Scientist: The target is an ADP-ribosylation factor from rosids: MLHQCSLMMPTIPVAGAVSRIAKRFFPKNGVRILMVGLDASGKTTILYKLKLGDIVNTIPTIGFNVETIEYKNITFTIWDVGGQDKIRPLWRHYFQNTQGIIFVVDSIDRERISEARNELHRILSESELSNATLLVFANKQDLPHAMSSSEVADKLALHLLGNRFWYIQSTSATTGQGLYEGLDWLSDNIVNNKA

The starting minibinder has 93 residues: MEEFRRQVDRLVAQMKQINDPREQAFAIFMGLMALVEEPEQEDVVADKLNEYFRSISREQQLDIKSKILPDLDALDFSDSLKERVRAILEQVQ

Backbone model:
């Protein structure tokens, strides 16, 4: 009944008891995730790394991708809809029942970070996504001179998101670093049953 | 054009790996429509959509109709493609 709110910095105490109870979410319906981000941010690489484990080569995106990923007895259905503005009015059907958003950012691309911010806030303005938990992947952290996750959070204006649960996770899709840590946070912070 | 036909077939095969039949049908419709970049591609896509639509159950047909038809006119496609898709969707009910 009581909603435990861990806004912005969901740090688990050393004893960790409350988050373990939350990890008993909810295989009965699975978890629907929308994955978005600018082209070349690494979305497809992340998706295949999560699906196939250690696949180092990416397959070019054909229009969009939908993948089902099993992790800790949770079925994640992840929709990568990048580049599909022609059918954007139909995206609302993916927005319905979406419990989480993964927004992927290229942490070395300072020239396009403002464009990424605009796309993020555009998607978050959709009323069907108002209750979705936000996970930001600050991707390409393996490359030199990458923006820190703190700098990315600043440039994306994540502090303006009000009551939305969000977290930013440093990732390297090519090595897999950070990906499962992000999914752990997401699974812990998605609430499926309020009745 | 033969490369485009191969792209169409690859997308359908990929989307058929989706376990939920309603999600599969919606993904196939969205994905195929999104592939159209040129007018000569429209008939290839419409033919494949019709083939797929006729292969699925009436319950699935009604579901996809209810999701696409209300927004069809708002999509960024030619009137010709939209009319083909409308005709496909209206084969049920």
């Amino acid at each position: 009944m009581l909603h435990q709110c861990s806004l912005m910095m969901p740090t688990i105490p050393v004893a960790g008891a409350v988050s373990r109870i939350a990890k008993r979410f909810f295989p009965k319906n699975g978890v629907r995730i929308l994955m978005v981000g600018l082209d070349a941010s690494g979305k497809t690489t992340i998706l295949y790394k999560l699906k196939l484990g250690d696949i180092v080569n990416t397959i070019p995106t054909i229009g969009f991708n939908v993948e089902t990923i099993e992790y800790k007895n949770i079925t994640f259905t992840i929709w990568d809809v990048g580049g599909q503005d022609k059918i954007r009015p139909l995206w609302r059907h993916y927005f319905q029942n979406t419990q989480g958003i993964i927004f992927v950012v290229d942490s070395i691309d300072r020239e396009r970070i403002s464009e990424a911010r605009n796309e993020l806030h555009r998607i978050l303005s959709e009323s069907e996504l108002s209750n979705a938990t936000l996970l930001v992947f600050a991707n390409k952290q393996d490359l030199p001179h990458a923006m820190s996750s703190s700098e990315v959070a600043d440039k994306l204006a994540l502090h303006l998101l009000g009551n939305r649960f969000w977290y930013i996770q440093s990732t390297s899709a090519t090595t897999g670093q950070g990906l499962y840590e992000g999914l752990d946070w997401l699974s812990d912070n998605i609430v499926n049953n309020k009745a | 054009m033969e490369e485009f036909r191969r792209q169409v077939d690859r997308l359908v095969a990929q989307m058929k790996q989706i376990n939920d039949p309603r999600e599969q049908a919606f993904a196939i419709f969205m994905g195929l429509m999104a592939l159209v970049e040129e007018p000569e591609q429209e008939d290839v896509v419409a033919d494949k959509l019709n083939e797929y639509f006729r292969s699925i159950s009436r319950e699935q047909q009604l579901d996809i109709k209810s999701k696409i038809l209300p927004d069809l006119d708002a999509l960024d496609f030619s009137d010709s493609l939209k009319e083909r898709v409308r005709a496909i969707l209206e084969q049920v009910q």

What does the site look like?

Colleague: The target offers hydrophobic side chains in loops (F64, V66, I87) and on a helix (P89, L90, Y94), alongside H93 and the charged R32, E67, K86 and R92. Every structure and outcome here is predicted, and none is measured.

Scientist: Binder loop residue E37 forms a salt bridge with target K86. Is the interaction likely to be reinforced by E37->K?

Colleague: Yes, it is predicted to be reinforced, so this candidate becomes the incumbent, the design that further substitutions build on. K37 only grazes target Q84, while binder D71 gains contact with target L90. The contacts don't readily explain why giving up a salt bridge helps.

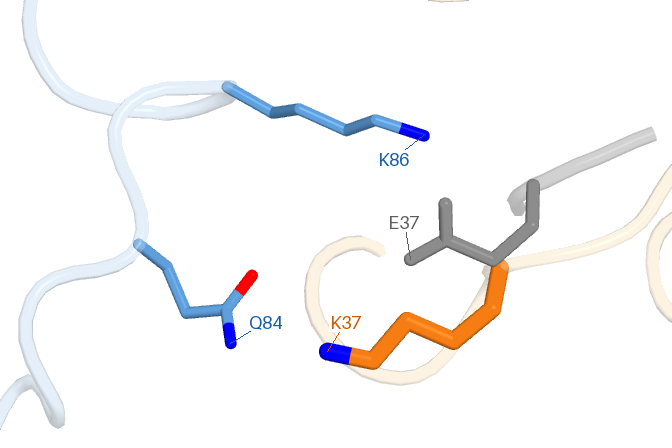
E37->K with target Q84 and K86, showing the old side chain in gray, the new in orange and target residues in blue. In every panel, a dashed line is a polar contact in that particular model; a bond that most other predictions lack is treated as absent in the text.

Scientist: Binder loop residue L75 rests against target P89 and L90. With L75->E, would this become a poorer binder?

Colleague: Yes, a far poorer one is predicted, with no reliable pose. A charge probably sits badly on that nonpolar patch.

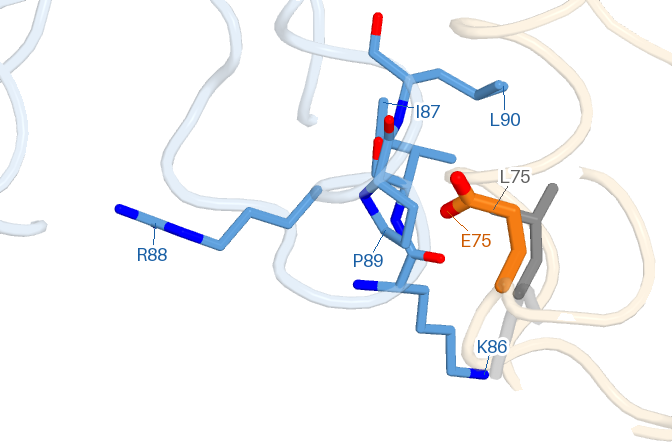
L75->E laid onto the earlier design's pose, with target P89 and L90.

Scientist: Q14, in binder helix 1, hydrogen-bonds to target Y48 and E67. Would Q14->F bind less well than the incumbent?

Colleague: Yes, less well, by prediction, and its placement is uncertain. Phenylalanine cannot make those hydrogen bonds, which may account for the loss.

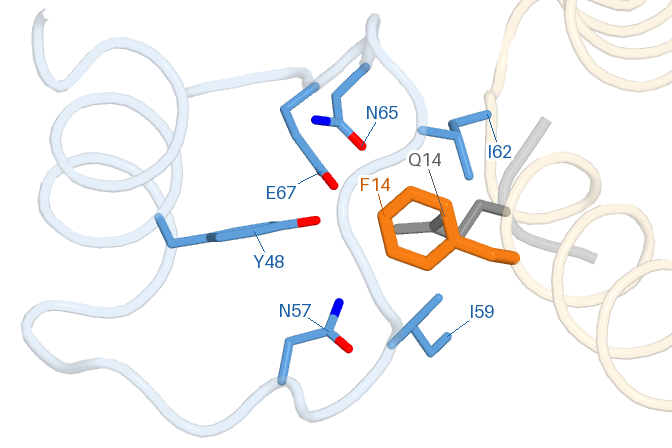
Q14->F with target Y48, N65 and E67.

Scientist: In binder helix 2, F26 contacts target H93 and Y94, and M30 contacts target F64, I87, L90 and Y94. Together, F26->Q and M30->L would impair recognition. True?

Colleague: True, predicted recognition is severely impaired, and no dependable pose emerges. Polar glutamine or the shorter, branched leucine could disturb the hydrophobic packing, but their effects can't be separated.

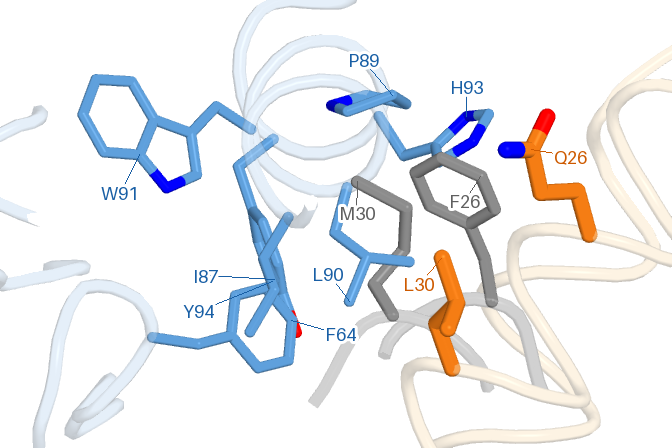
F26->Q and M30->L with target F64, L90, H93 and Y94.

Scientist: Which way does binding move with F26->L alone, at that same contact with target H93 and Y94?

Colleague: Upward: predicted binding improves, and the incumbent now carries L26 and K37. Leucine keeps both contacts, suggesting that a smaller hydrophobic side chain fits well and no ring is needed.

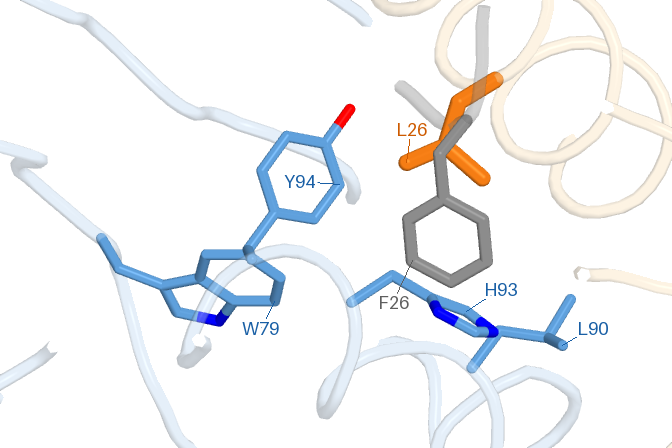
F26->L with target H93 and Y94.

Scientist: M15, in binder helix 1, now lies against target I59. Is M15->Y likely to reinforce the interaction?

Colleague: No, the prediction leaves it about as is, so M15 stays. Tyrosine also lies against I59, and binder Q14 picks up target P60. Either side chain seems to serve in this arrangement.

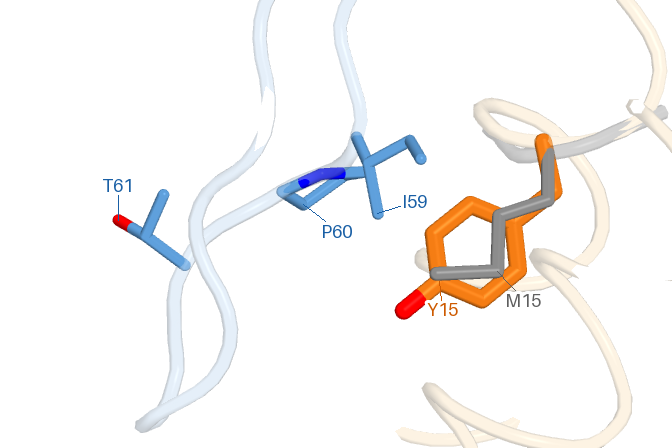
M15->Y with target I59, P60 and T61.

Scientist: L11, also in binder helix 1, has no consistent target contact. Suppose L11->T were present. Would the binder be poorer?

Colleague: No, it is expected to be about as good, and L11 is retained. Binder M15 gains contact with target I62, but threonine finds no steady partner either, which probably explains the indifference.

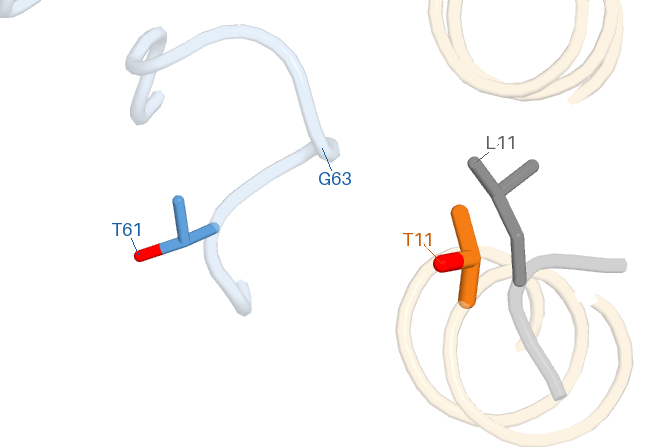
L11->T with target T61 and G63.

Scientist: K67, in binder helix 4, leans on target H93 and makes a backbone hydrogen bond to it. Would K67->S bind less well than the incumbent?

Colleague: Yes, far less well in the prediction, with no trustworthy pose. Serine is probably too short to replace lysine's packing.

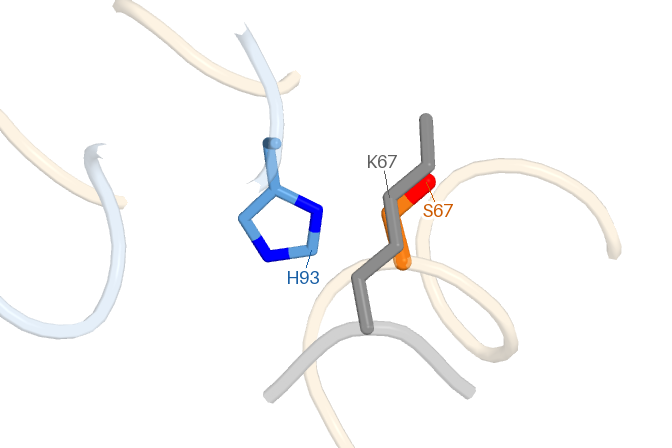
K67->S with target H93.

Scientist: K67->F, putting a ring at that contact with target H93, would impair recognition. True?

Colleague: True, computed recognition is badly impaired, and the pose is again unresolved. Bulk alone seems insufficient, perhaps because a rigid ring can't follow lysine's flexible path.

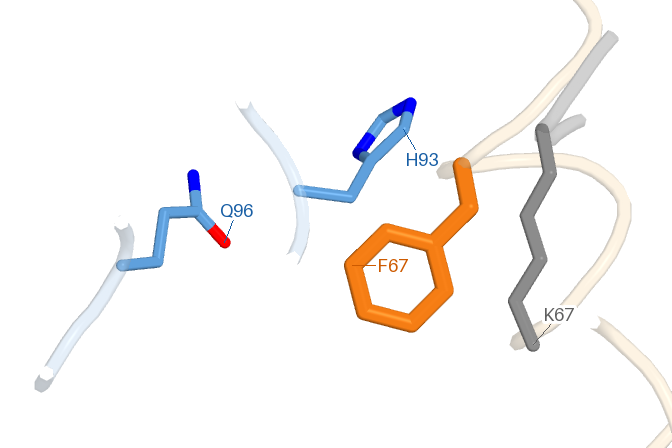
K67->F with target H93 and Q96.

Scientist: And in which direction does K67->N, a polar amide beside target H93, take binding?

Colleague: Downward: predicted binding deteriorates sharply, without a credible pose, so K67 stays. All three replacements retain a backbone that can hydrogen-bond, which suggests that lysine's reach, flexibility or charge matters.

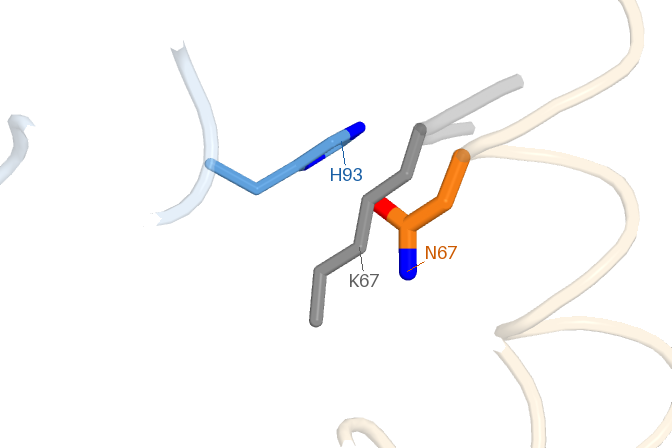
K67->N with target H93.

Scientist: In the incumbent, binder Q14 only brushes target P60. Is Q14->L likely to reinforce the interaction?

Colleague: No, it is predicted to undermine it. Leucine makes faint contact with target E67 and, like phenylalanine, presumably offers that carboxylate no suitable partner.

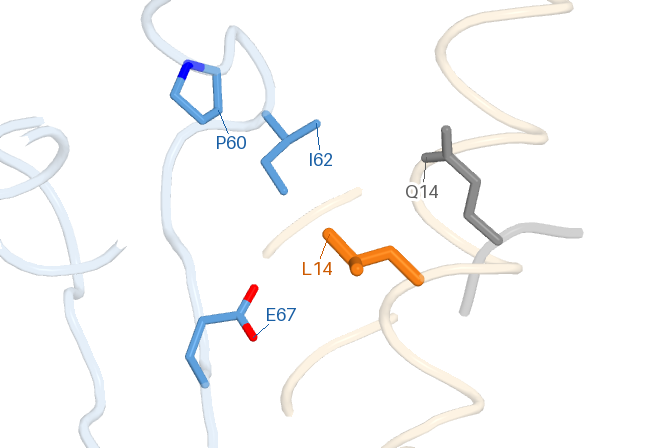
Q14->L with target P60, I62 and E67.

Scientist: Binder Q14 brushes target P60, and binder K37 skims target K86. Suppose Q14->K and K37->E were both present. Would the binder be poorer?

Colleague: No, a better one is predicted, and it becomes the incumbent. K14 forms a salt bridge with target E67, E37 only skims K86, and binder Q7 gains contact with target I62. The new charge pair is a plausible contributor, but neither substitution is isolated.

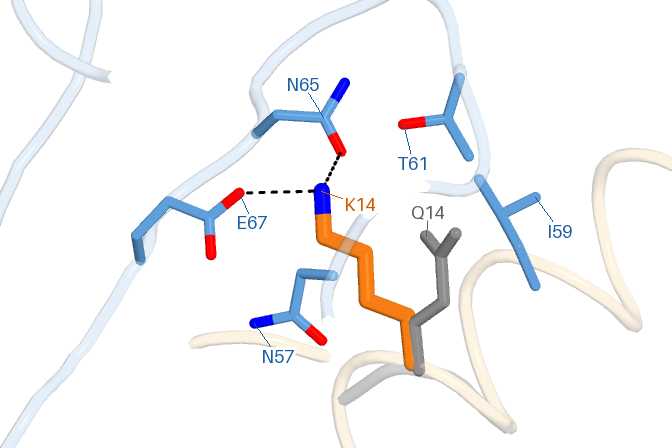
Q14->K with target N65 and E67, the old binder laid onto the new pose.

Scientist: Binder loop residue F77 sits against target K86 and I87. Would F77->W bind less well than the incumbent?

Colleague: Yes, much less well, as modelled. Tryptophan keeps only I87, which binder A34 now also contacts, and binder D76 loses its packing against target K86. The larger ring may push this loop out of place.

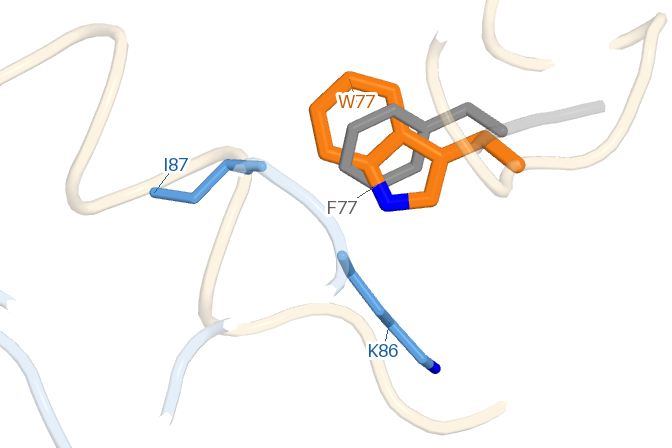
F77->W with target K86 and I87.

Scientist: Q7, in binder helix 1, contacts target I62. Q7->Y would impair recognition. True?

Colleague: True, predicted recognition suffers greatly. Tyrosine holds no lasting target contact, although binder M15 gains one with target F64. The helix may shift, but the contacts don't explain so large a loss.

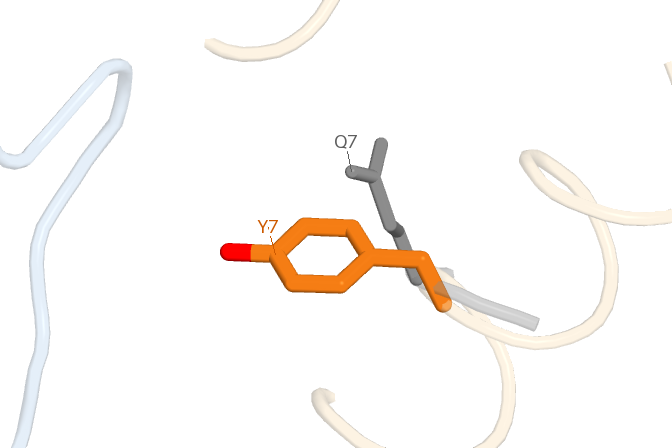
Q7->Y, with the old binder laid onto the new pose and no target residue near enough to draw.

Scientist: E23, in binder helix 2, forms a salt bridge with target R32. Which way does binding go with E23->W?

Colleague: Downward: computed binding deteriorates. Tryptophan lies against target R32, T77 and Y94. Binder A27 gains a backbone hydrogen bond to target Y94 and binder A34 meets target Q84, while binder Q7 loses target I62. The added contacts apparently don't repay the lost charge pair.

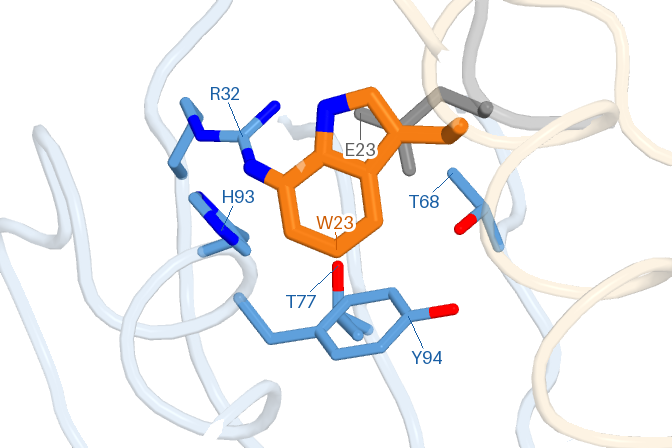
E23->W with target R32, T77 and Y94.

Scientist: Binder M15 now scarcely reaches target V66. Is M15->Y likely to reinforce the interaction in this incumbent?

Colleague: Yes, it is predicted to, and Y15 joins the incumbent. It hydrogen-bonds to target N65 and the backbone of target V66, and packs against V66 too. Binder N19 gains a hydrogen bond to target E70, while binder Q7 leaves target I62. The same substitution is neutral before Q14->K and K37->E, so that pair may position helix 1 where tyrosine can use both its ring and its hydroxyl.

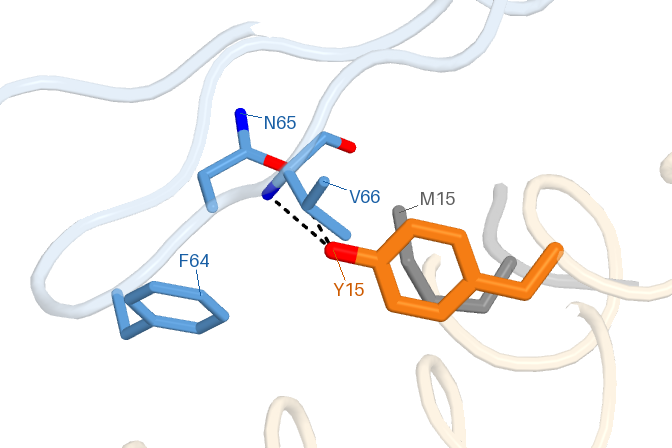
M15->Y with target F64, N65 and V66.

Scientist: A27, in binder helix 2, lightly touches target V66 and Y94. With A27->I, would the binder be poorer?

Colleague: Yes, far poorer by prediction, so A27 stays. Isoleucine presses on target Y94 and binder A34 gains target I87, but binder Y15 loses its packing against target V66. The branched side chain probably crowds a tight space.

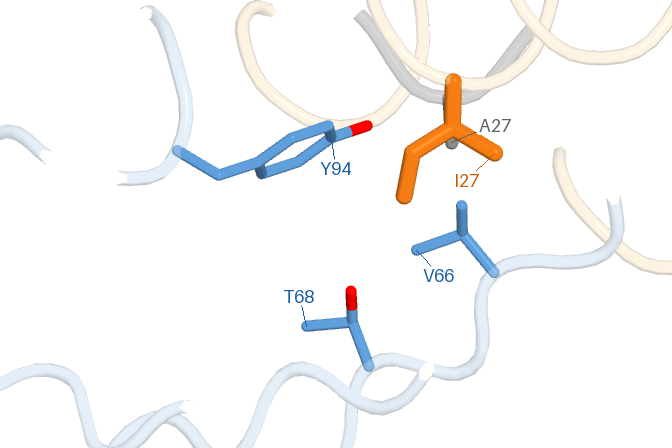
A27->I with target V66, T68 and Y94.

Scientist: Which candidate ranks best overall?

Colleague: The incumbent with Q14->K, M15->Y and F26->L, and with position 37 back at glutamate. Its modelled interface is confident, and it is predicted to bind far better than the start.

Its sequence is: MEEFRRQVDRLVAKYKQINDPREQALAIFMGLMALVEEPEQEDVVADKLNEYFRSISREQQLDIKSKILPDLDALDFSDSLKERVRAILEQVQ

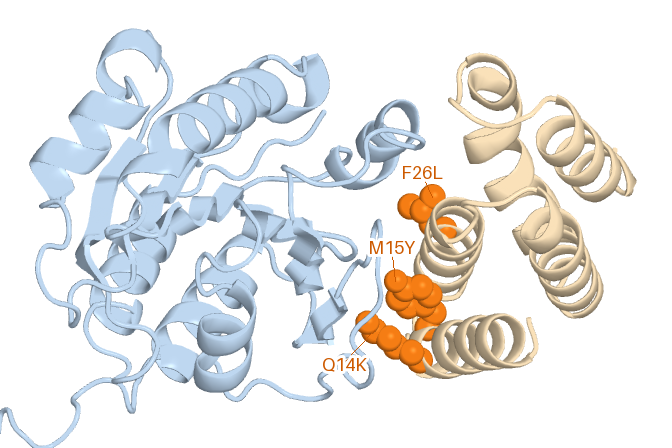
The whole final complex, with the target pale blue, the binder pale orange and the side chains that differ from the start as orange spheres.

Scientist: So what does this target want from a binder?

Colleague: The predictions favor a closely fitted hydrophobic center. Binder M30 lies against target F64, I87, L90, W91 and Y94, though it is never varied alone. Binder L26 covers target H93 and Y94, binder L75 covers target P89 and L90, and binder F77 meets target K86 and I87.

Around that center, they favor matched polar partners: binder K14 with target E67, binder E23 with target R32, and lysine at binder position 67 against target H93. Tyrosine at binder position 15 helps when it can reach target N65 and V66, so a neutral substitution can deserve another look after its neighbors change.

They disfavor extra bulk at binder positions 27 and 77, a negative charge at 75, hydrophobic replacements at 14 and 23, tyrosine at 7, and serine, phenylalanine or asparagine at 67. Gaining contacts does not by itself improve predicted binding, particularly when an existing salt bridge or close fit is lost in exchange.